# Mutating a nanobody against a Pentatominae neuropeptide

The target is a neuropeptide from Pentatominae, or possibly one domain of it: MFQGLSRKNMTFIERLELEFAQNYLKIHELIEKWQDTLERSRPSNLRFLDNLTTTLEYASTLLYGDLTDFKKMLDSYVAPPDGEQDVQLDALVSIWESIQPHVRVVEAAFQNIYKLL

The starting nanobody, numbered sequentially like the target: QVKLQESGGGLVQPGESLTLSCAVSVRLSDLDYMGWYRQAPGKQREMVASIISPSITIYLDSVKGRFTVSRDNTKNTVKLQMNSLKPEDTAIYYCNAKLFPSRRLYSYWGQGTQVTVSS

Predicted starting complex, target first:
């Protein structure tokens, strides 16, 4: 599949790939920024942040697992013959819809923690 | 430990092309992410092009159609082909690789290579 196509010209599967890639990079960026924050924090903040870090790392690990599994499904996608129901795409859409709210929750958790620093 | 070494930067005129290369010290299949970022003076670092799976790439909107990211598993390198270069592409370009093996994201950066597009 050619990457870099206009969003107006993309098929549903190309759109899912783009949305996945954008969210995958966002999660990496949030985790990386969090790790930098921990490295720069004062000792008194580290005890408080240690509890939040454990919770956030657990949530991020689960989300990353879901994203990795979704990536494998995207990589194995094969369009069905014309006129046949696209069961694989239906499953991909359903799974993606279940993952997206978790991205928002993780992002919000990072934003709330930044307010305390 | 993943080591990254960029090469291929230089001074060019608008409209010319450059190919950046990033030598990687581990098998490319062992990485979760490979990508190129750039940073111009006084600006924040920005993602330019990324490879997340064999079939998934993503580009900064302003470079779509001009830049192509690829990998060469036999040479263990990640490449950025930059065509139709513009003065606004002037920046230090960094290769980045990420691993998330357990509960911690490991992010590795090269030293950067300067690309200058002068009018």
């Amino acid at each position: 599949m050619f990457q870099g196509l206009s969003r107006k010209n993309m098929t549903f599967i190309e759109r899912l790939e783009l949305e996945f890639a954008q969210n995958y990079l966002k999660i990496h960026e949030l985790i990386e920024k969090w790790q930098d924050t921990l490295e720069r924090s004062r000792p008194s903040n580290l005890r408080f942040l240690d509890n939040l870090t454990t919770t956030l790392e657990y949530a991020s690990t689960l989300l990353y697992g879901d994203l990795t599994d979704f990536k494998k499904m995207l990589d194995s996608y094969v369009a069905p013959p014309d006129g046949e129901q696209d069961v694989q795409l239906d499953a991909l859409v359903s799974i993606w819809e279940s993952i997206q709210p978790h991205v928002r929750v993780v992002e919000a958790a990072f934003q709330n923690i930044y307010k305390l620093l | 430990q993943v080591k990254l070494q960029e090469s291929g930067g230089g001074l060019v005129q608008p409209g010319e092309s450059l190919t950046l290369s990033c030598a990687v010290s581990v098998r490319l299949s062992d990485l979760d992410y490979m990508g190129w970022y750039r940073q111009a003076p006084g600006k924040q670092r920005e993602m330019v092009a990324s490879i997340i799976s064999p079939s998934i790439t993503i580009y900064l909107d302003s470079v779509k159609g001009r830049f192509t990211v690829s990998r060469d598993n036999t040479k263990n390198t990640v490449k950025l082909q930059m065509n139709s270069l513009k003065p606004e592409d002037t920046a230090i370009y960094y290769c980045n690789a990420k691993l998330f093996p357990s509960r911690r994201l490991y992010s590795y950066w090269g030293q950067g290579t300067q690309v200058t597009v002068s009018s």

Every structure and binding effect here is computed, and none is a laboratory measurement.

## Tyrosine in place of Arg103

With tyrosine in place of Arg103 in CDR3, the mutant looks like neither a better nor a worse predicted binder than the starting design. The arginine only grazes the target's Thr54, Glu57 and Thr61, and the tyrosine only grazes Ser60 and Tyr64. Neither engages firmly, which may explain the tie. The starting nanobody remains the working design.

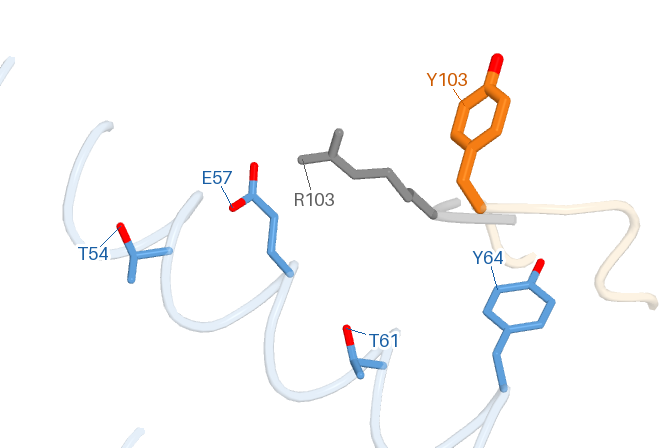
Tyrosine in place of Arg103 near Thr54, Glu57, Thr61 and Tyr64, with the old side chain gray, the new one orange and target residues blue. Dashes in these pictures mark polar contacts in a single prediction; some don't hold up in repeat predictions, and the text doesn't count them.

## Tryptophan in place of Asp32, aspartate in place of Ile52, lysine in place of Ser53

This CDR1 and CDR2 mutant is predicted to bind far less avidly than the working design, and is dropped. It has no reliable pose. Beforehand, Asp32 hydrogen-bonds to the target's Tyr64, Ser53 hydrogen-bonds to Asp75, and Ile52 rests against Phe20, Ala21 and Tyr24. A charge on that hydrophobic patch could be costly, though any of the mutations might be responsible.

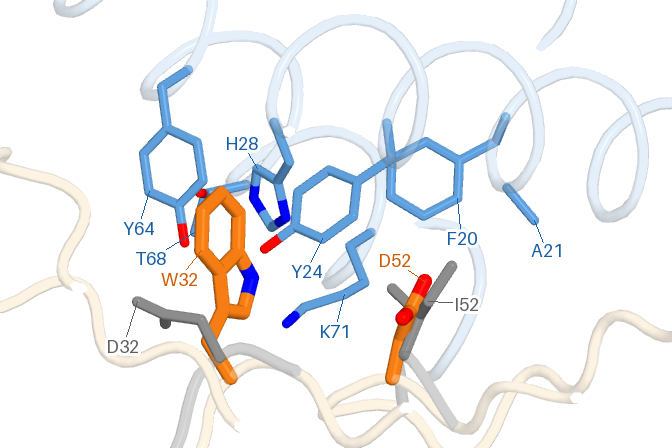
Aspartate at 52 and tryptophan at 32, laid onto the earlier pose near the target's Phe20, Tyr24, Tyr64 and Lys71.

## Alanine in place of Ser102, tyrosine in place of Arg104

If both CDR3 mutations are applied, predicted binding goes up. Arg104 forms a salt bridge with the target's Glu39, whereas tyrosine hydrogen-bonds to Glu39 and lays its ring against Gln35. Position 102 goes from brushing Thr61 to no lasting contact. Keeping a polar link while covering more surface plausibly helps, but the tyrosine is not tested alone. This becomes the working design.

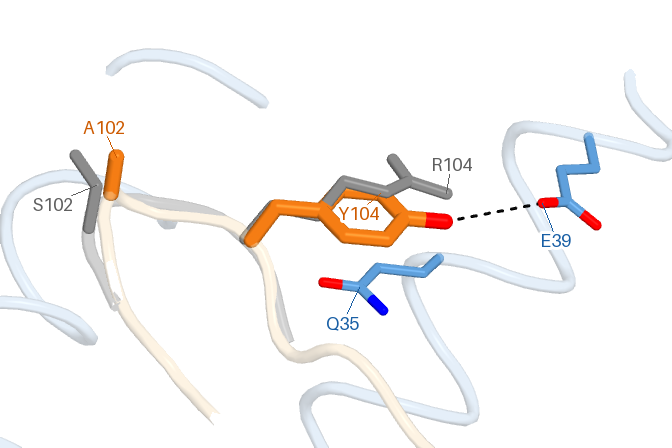
Tyrosine at 104 and alanine at 102, with the target's Gln35 and Glu39.

## Phenylalanine in place of Ile56

Here's my read on this CDR2 mutation: probably a large loss in predicted affinity. Ile56 fits against the target's Glu17, Phe20 and Leu74, while the mutant cannot be placed with confidence. The rigid ring may be too bulky for the loop as it stands, so isoleucine stays.

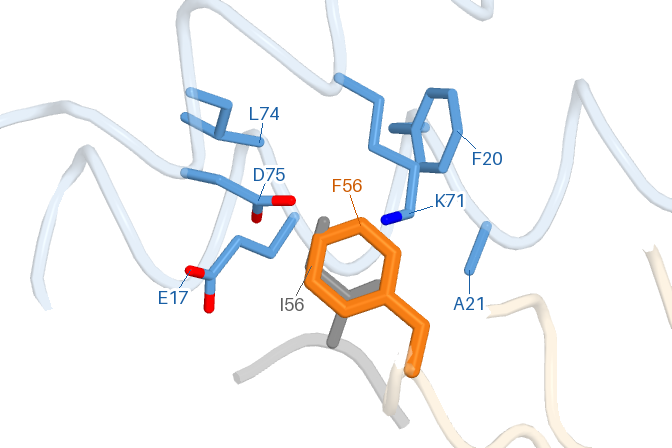
Phenylalanine in place of Ile56, with the target's Glu17, Phe20, Ala21 and Leu74.

## Valine in place of Ile58, tryptophan in place of Phe100, serine in place of Ala102

Built from the working design, this mutant is the weaker predicted binder and is set aside. In CDR2, Ile58 touches the target's Leu18, Ala21, Gln22 and Leu25, but the shorter valine reaches only Leu25. In CDR3, Phe100 meets Thr61 and Tyr64. Tryptophan keeps Tyr64 and spreads to Ile27, His28, Ile31 and Ser60, while Ser102 skims Thr61. Lost CDR2 packing may outweigh the larger ring's reach, though the effects cannot be separated.

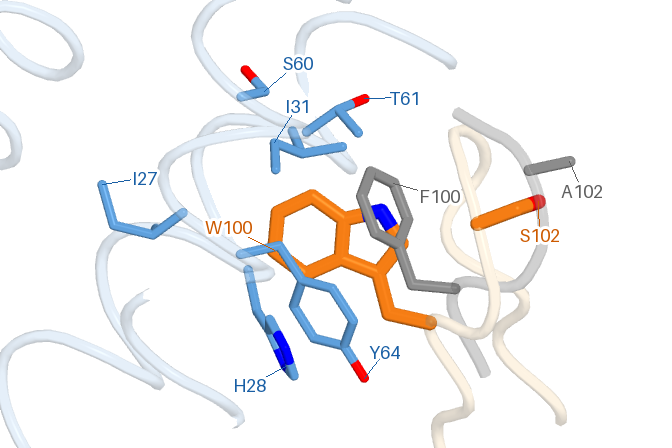
Tryptophan at 100 and serine at 102, with the target's Ile27, His28, Ile31, Thr61 and Tyr64.

## Glycine in place of Pro54, phenylalanine in place of Ile56, arginine in place of Pro101

After these mutations, the nanobody is predicted to hold the target more tightly, and it becomes the working design. In CDR2, Pro54 hardly reaches the target's Asp75, but glycine hydrogen-bonds to it through the backbone. Position 56 now lies against Glu17, Leu18 and Ala21, leaving Phe20 and Leu74. Neither residue at 101, in CDR3, makes a stable contact.

Phenylalanine alone fared badly, so context matters. Glycine has the backbone NH that proline lacks, and its flexibility may let the ring settle, although Arg101 could also contribute.

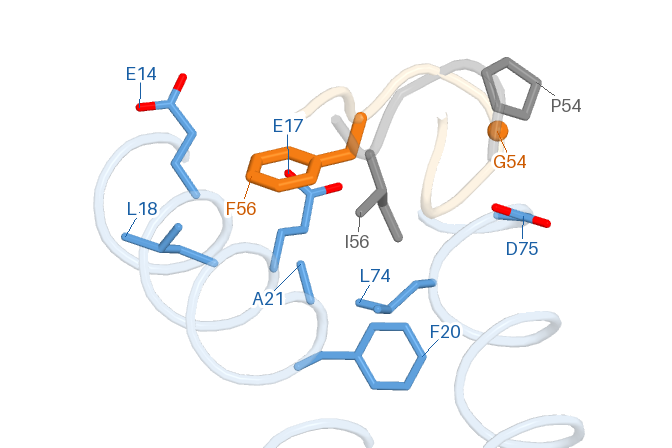
Phenylalanine at 56 and glycine at 54, with the target's Glu17, Leu18, Ala21 and Asp75.

## Tyrosine in place of Gly54

This CDR2 mutant looks like a far worse binder in the predictions, so glycine stays. Tyrosine keeps the backbone hydrogen bond to the target's Asp75 and adds side-chain contact with it. The contacts don't explain the loss, but a bulky residue may strain this part of the loop.

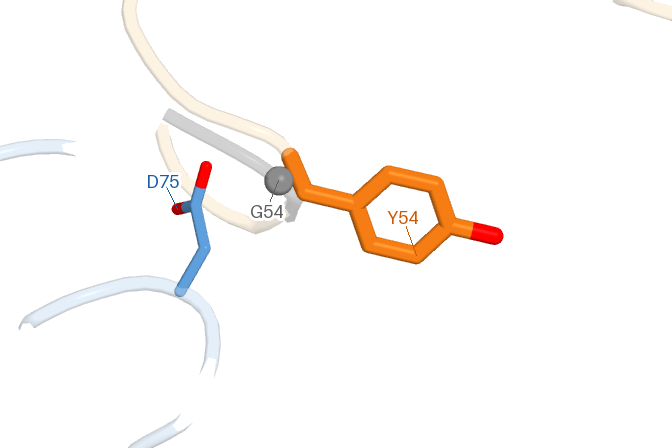
Tyrosine in place of Gly54, beside the target's Asp75.

## Glutamate in place of Tyr33, arginine in place of Ser53, asparagine in place of Tyr104

With a mutation in each CDR, this mutant is expected to bind far less avidly and is discarded. No dependable pose emerges. In the working design, Tyr33 covers the target's Leu25 and His28, Tyr104 engages Gln35 and Glu39, and Ser53 sits loosely near Lys71 and Asp75. Removing both aromatic rings could hurt, as could putting arginine near a lysine.

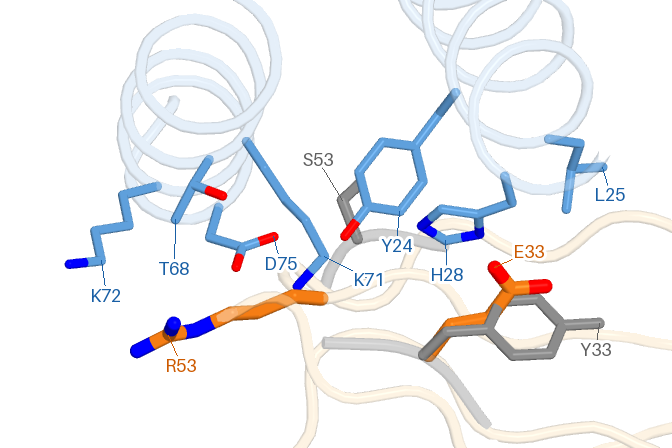
Arginine at 53 and glutamate at 33, laid onto the earlier pose near the target's Leu25, His28, Lys71 and Asp75.

## Threonine in place of Ile52

If this CDR2 mutation is applied, predicted binding falls sharply. Ile52 nestles against the target's Phe20, Ala21 and Leu25, and the mutant has no trustworthy pose. Threonine is branched like isoleucine but smaller and polar, and this greasy patch probably offers its hydroxyl little. Isoleucine is kept.

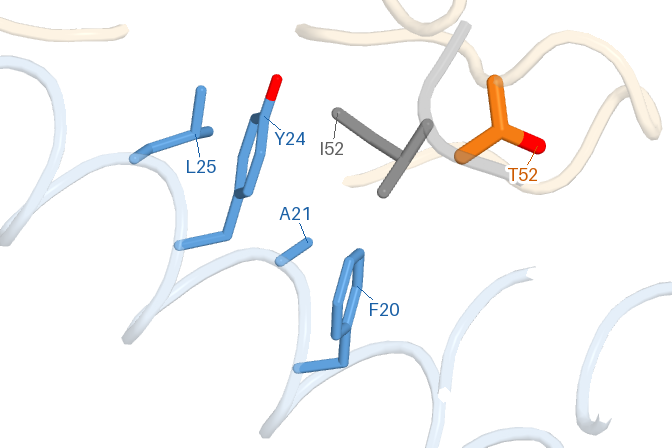
Threonine in place of Ile52, with the target's Phe20, Ala21, Tyr24 and Leu25.

## Serine in place of Arg103, threonine in place of Tyr104, arginine in place of Ser107

My read on these CDR3 mutations is a large drop in predicted affinity. The mutant's placement is uncertain, and it is not kept. Arg103 and Ser107 touch the target only lightly here, so I suspect position 104, where threonine is probably too short to span the target's Gln35 and Glu39. Nothing isolates that effect.

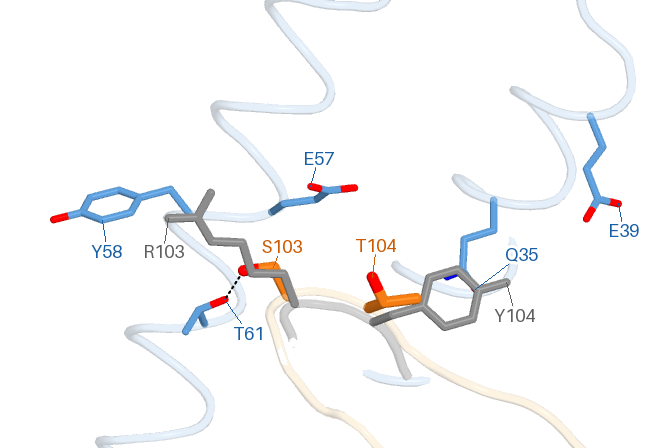
Serine at 103 and threonine at 104, with the target's Gln35, Glu39, Tyr58 and Thr61.

## Tryptophan in place of Phe100

Made from the working design, this CDR3 mutant is the stronger predicted binder and takes its place. Tryptophan keeps phenylalanine's contacts with the target's Thr61 and Tyr64 and adds Ile31, suggesting that the larger ring fills this space better. The earlier loss involving Trp100 may therefore reflect its companion mutations or the different background.

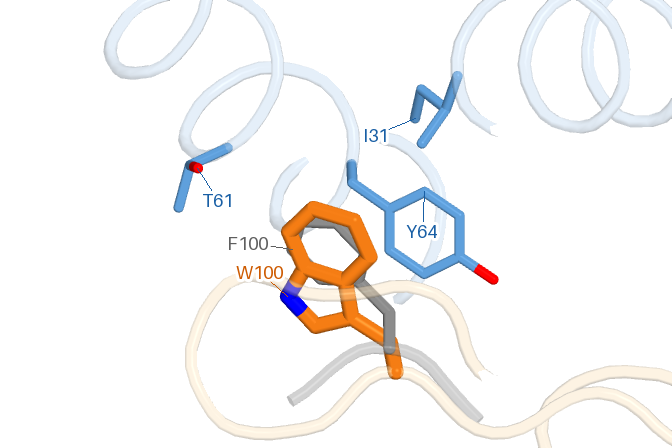
Tryptophan in place of Phe100, with the target's Ile31, Thr61 and Tyr64.

## Alanine in place of Ser55, leucine in place of Phe56, arginine in place of Lys98

After these mutations, the modelled hold is far looser, and the working design stands. In CDR2, position 55 has no consistent contact either way, while Leu56 gives up the target's Leu18 and picks up Phe20 and Lys71. In CDR3, arginine preserves Lys98's salt bridge to Glu32 and adds a hydrogen bond to His28.

The pose shifts, however, separating the binder's Asp32 from Tyr64, Tyr33 from His28 and Ile52 from Phe20. Conservative swaps can apparently unsettle the wider fit.

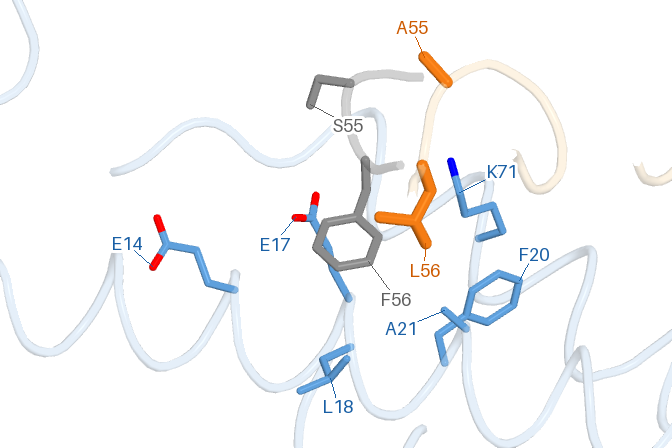
Leucine at 56 and alanine at 55, with the target's Glu17, Leu18, Phe20, Ala21 and Lys71.

## Glycine in place of Tyr104, arginine in place of Ser107

This CDR3 mutant looks like a much worse predicted binder and is dropped. It yields no convincing pose. Glycine has no side chain to offer the target's Gln35 and Glu39, and arginine replaces a serine that hydrogen-bonds to Glu32. Its charge suits glutamate, but it may crowd the binder's Lys98, already paired there. Either mutation could be the cause.

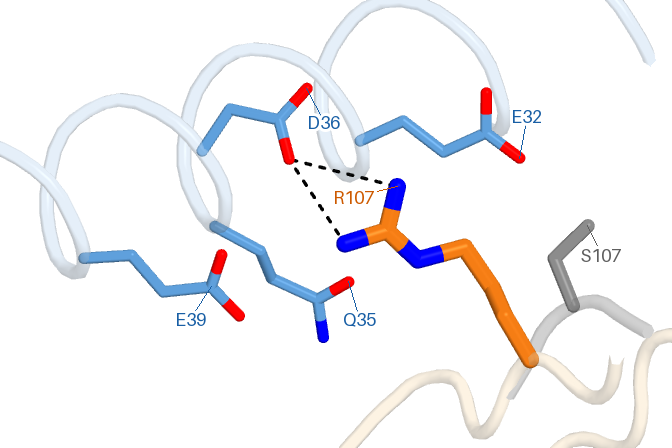
Arginine in place of Ser107, with the target's Glu32, Gln35, Asp36 and Glu39.

## Phenylalanine in place of Leu105

This CDR3 mutant should bind far less avidly, according to the predictions. Leu105 tucks among the target's His28, Ile31, Glu32 and Tyr64, with a backbone hydrogen bond to Gln35. With phenylalanine the pose is unresolved, suggesting a niche too snug for a ring. Leucine stays.

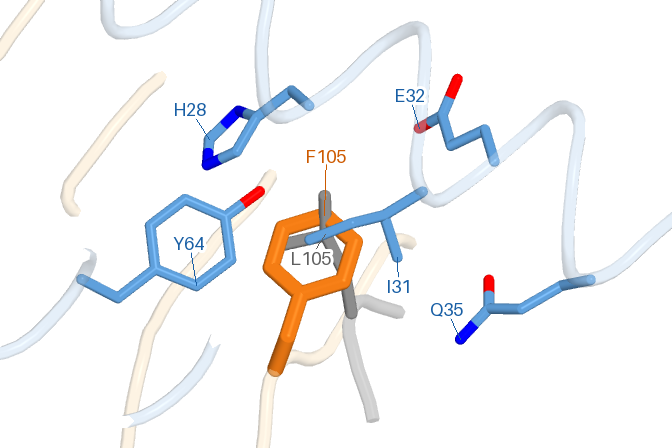
Phenylalanine in place of Leu105, with the target's His28, Ile31, Glu32, Gln35 and Tyr64.

## Proline in place of Tyr33, leucine in place of Ser107

If both are applied, predicted binding goes down, so neither is kept. In CDR1, proline retains tyrosine's contacts with the target's Leu25 and His28 and adds Tyr24. In CDR3, leucine touches Glu32 but cannot form serine's hydrogen bond. The binder also loses backbone hydrogen bonds from Asp32 to Tyr24 and from Gly54 to Asp75. Asp32 finds another bond to Tyr24, but the new contacts seem not to compensate.

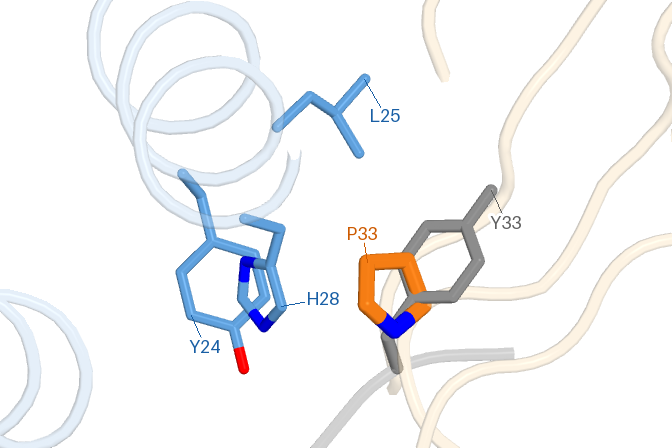
Proline in place of Tyr33, with the target's Tyr24, Leu25 and His28.

## Valine in place of Ser53, serine in place of Gly54

I read this CDR2 pair as making no real difference to predicted affinity. Valine presses against the target's Glu17, Phe20, Leu74 and Asp75, where serine made only glancing contact. Ser54 keeps the backbone hydrogen bond to Asp75 and adds one from its side chain. The contacts don't explain why these additions bring no gain, and the working design is unchanged.

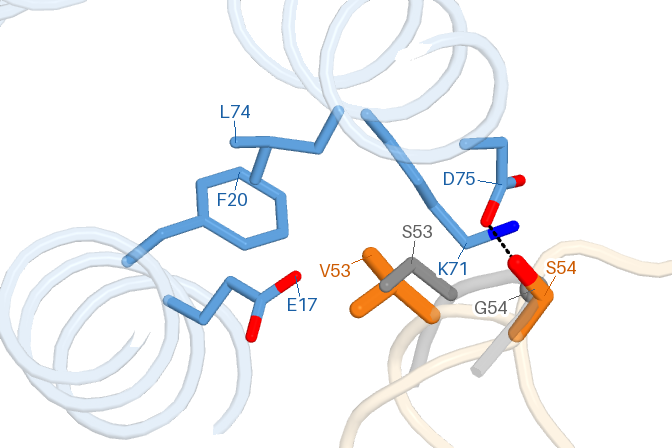
Valine at 53 and serine at 54, with the target's Glu17, Phe20, Leu74 and Asp75.

## Tryptophan in place of Arg103, arginine in place of Tyr104

Built from the working design, this CDR3 mutant is by far the weaker predicted binder and is set aside. It lacks a credible pose. Beforehand, Arg103 leans on the target's Thr61, and Tyr104 engages Gln35 and Glu39. Arginine at 104 was workable in the starting design, so tryptophan's bulk or the combination may be the problem.

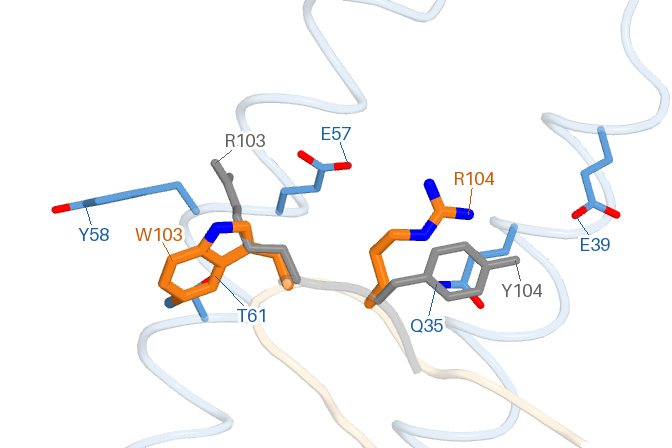
Tryptophan at 103 and arginine at 104, with the target's Gln35, Glu39, Tyr58 and Thr61.

## Valine in place of Ile52

After this CDR2 mutation, the predicted hold is looser, so isoleucine stays. Valine still meets the target's Phe20, Ala21 and Leu25 and adds Tyr24, so the contacts alone don't explain the loss. It may simply fill the space less well. Its penalty is milder than that of similarly sized threonine, suggesting that both size and hydrophobicity matter.

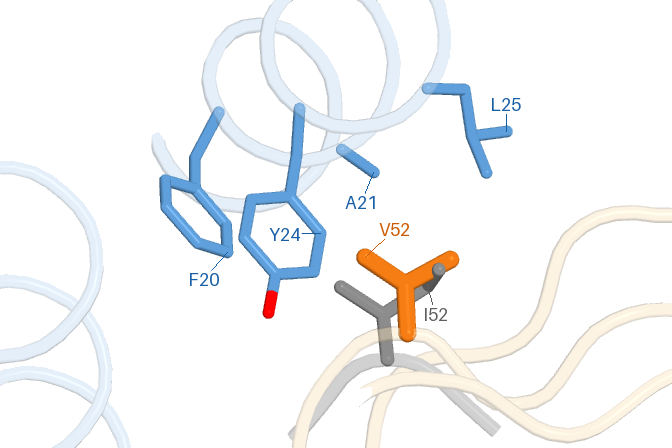
Valine in place of Ile52, with the target's Phe20, Ala21, Tyr24 and Leu25.

## The best design and what the target wants

The best design carries Gly54, Phe56, Trp100, Arg101, Ala102 and Tyr104. It is predicted to bind far better than the starting nanobody, with a confidently modelled interface.

Its sequence is: QVKLQESGGGLVQPGESLTLSCAVSVRLSDLDYMGWYRQAPGKQREMVASIISGSFTIYLDSVKGRFTVSRDNTKNTVKLQMNSLKPEDTAIYYCNAKLWRARYLYSYWGQGTQVTVSS

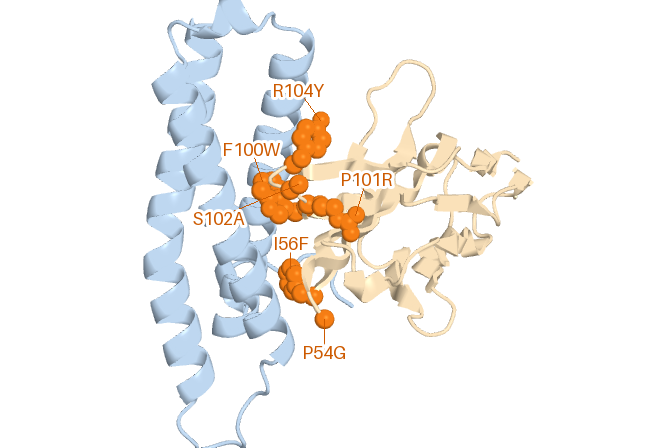
The final complex, with the target pale blue, the binder pale orange and the side chains that differ from the start as orange spheres.

The predictions favor closely fitted hydrophobic side chains along the target's helices. In CDR2, that means isoleucine at 52 against Phe20, Ala21 and Leu25, with Ile58 also covering Leu25. Position 54 seems best kept small, its backbone bonding to Asp75. Phenylalanine at 56 is favored only in the company of Gly54 and Arg101. In CDR1, Tyr33 covers Leu25 and His28, while Asp32 meets Tyr24 and Tyr64.

In CDR3, the predictions favor tryptophan at 100 against Ile31, Thr61 and Tyr64, and leucine in the niche at 105. Polar partners serve the target's acidic residues: Lys98 and Ser107 for Glu32, and Tyr104 for Glu39.

They argue against smaller or polar residues at 52, tyrosine at 54 and phenylalanine at 105. Every mutant that gives up Tyr104 also fares badly, though always alongside other mutations. Extra contacts alone are no guarantee of a predicted gain, and a mutation that fails in one setting may suit another.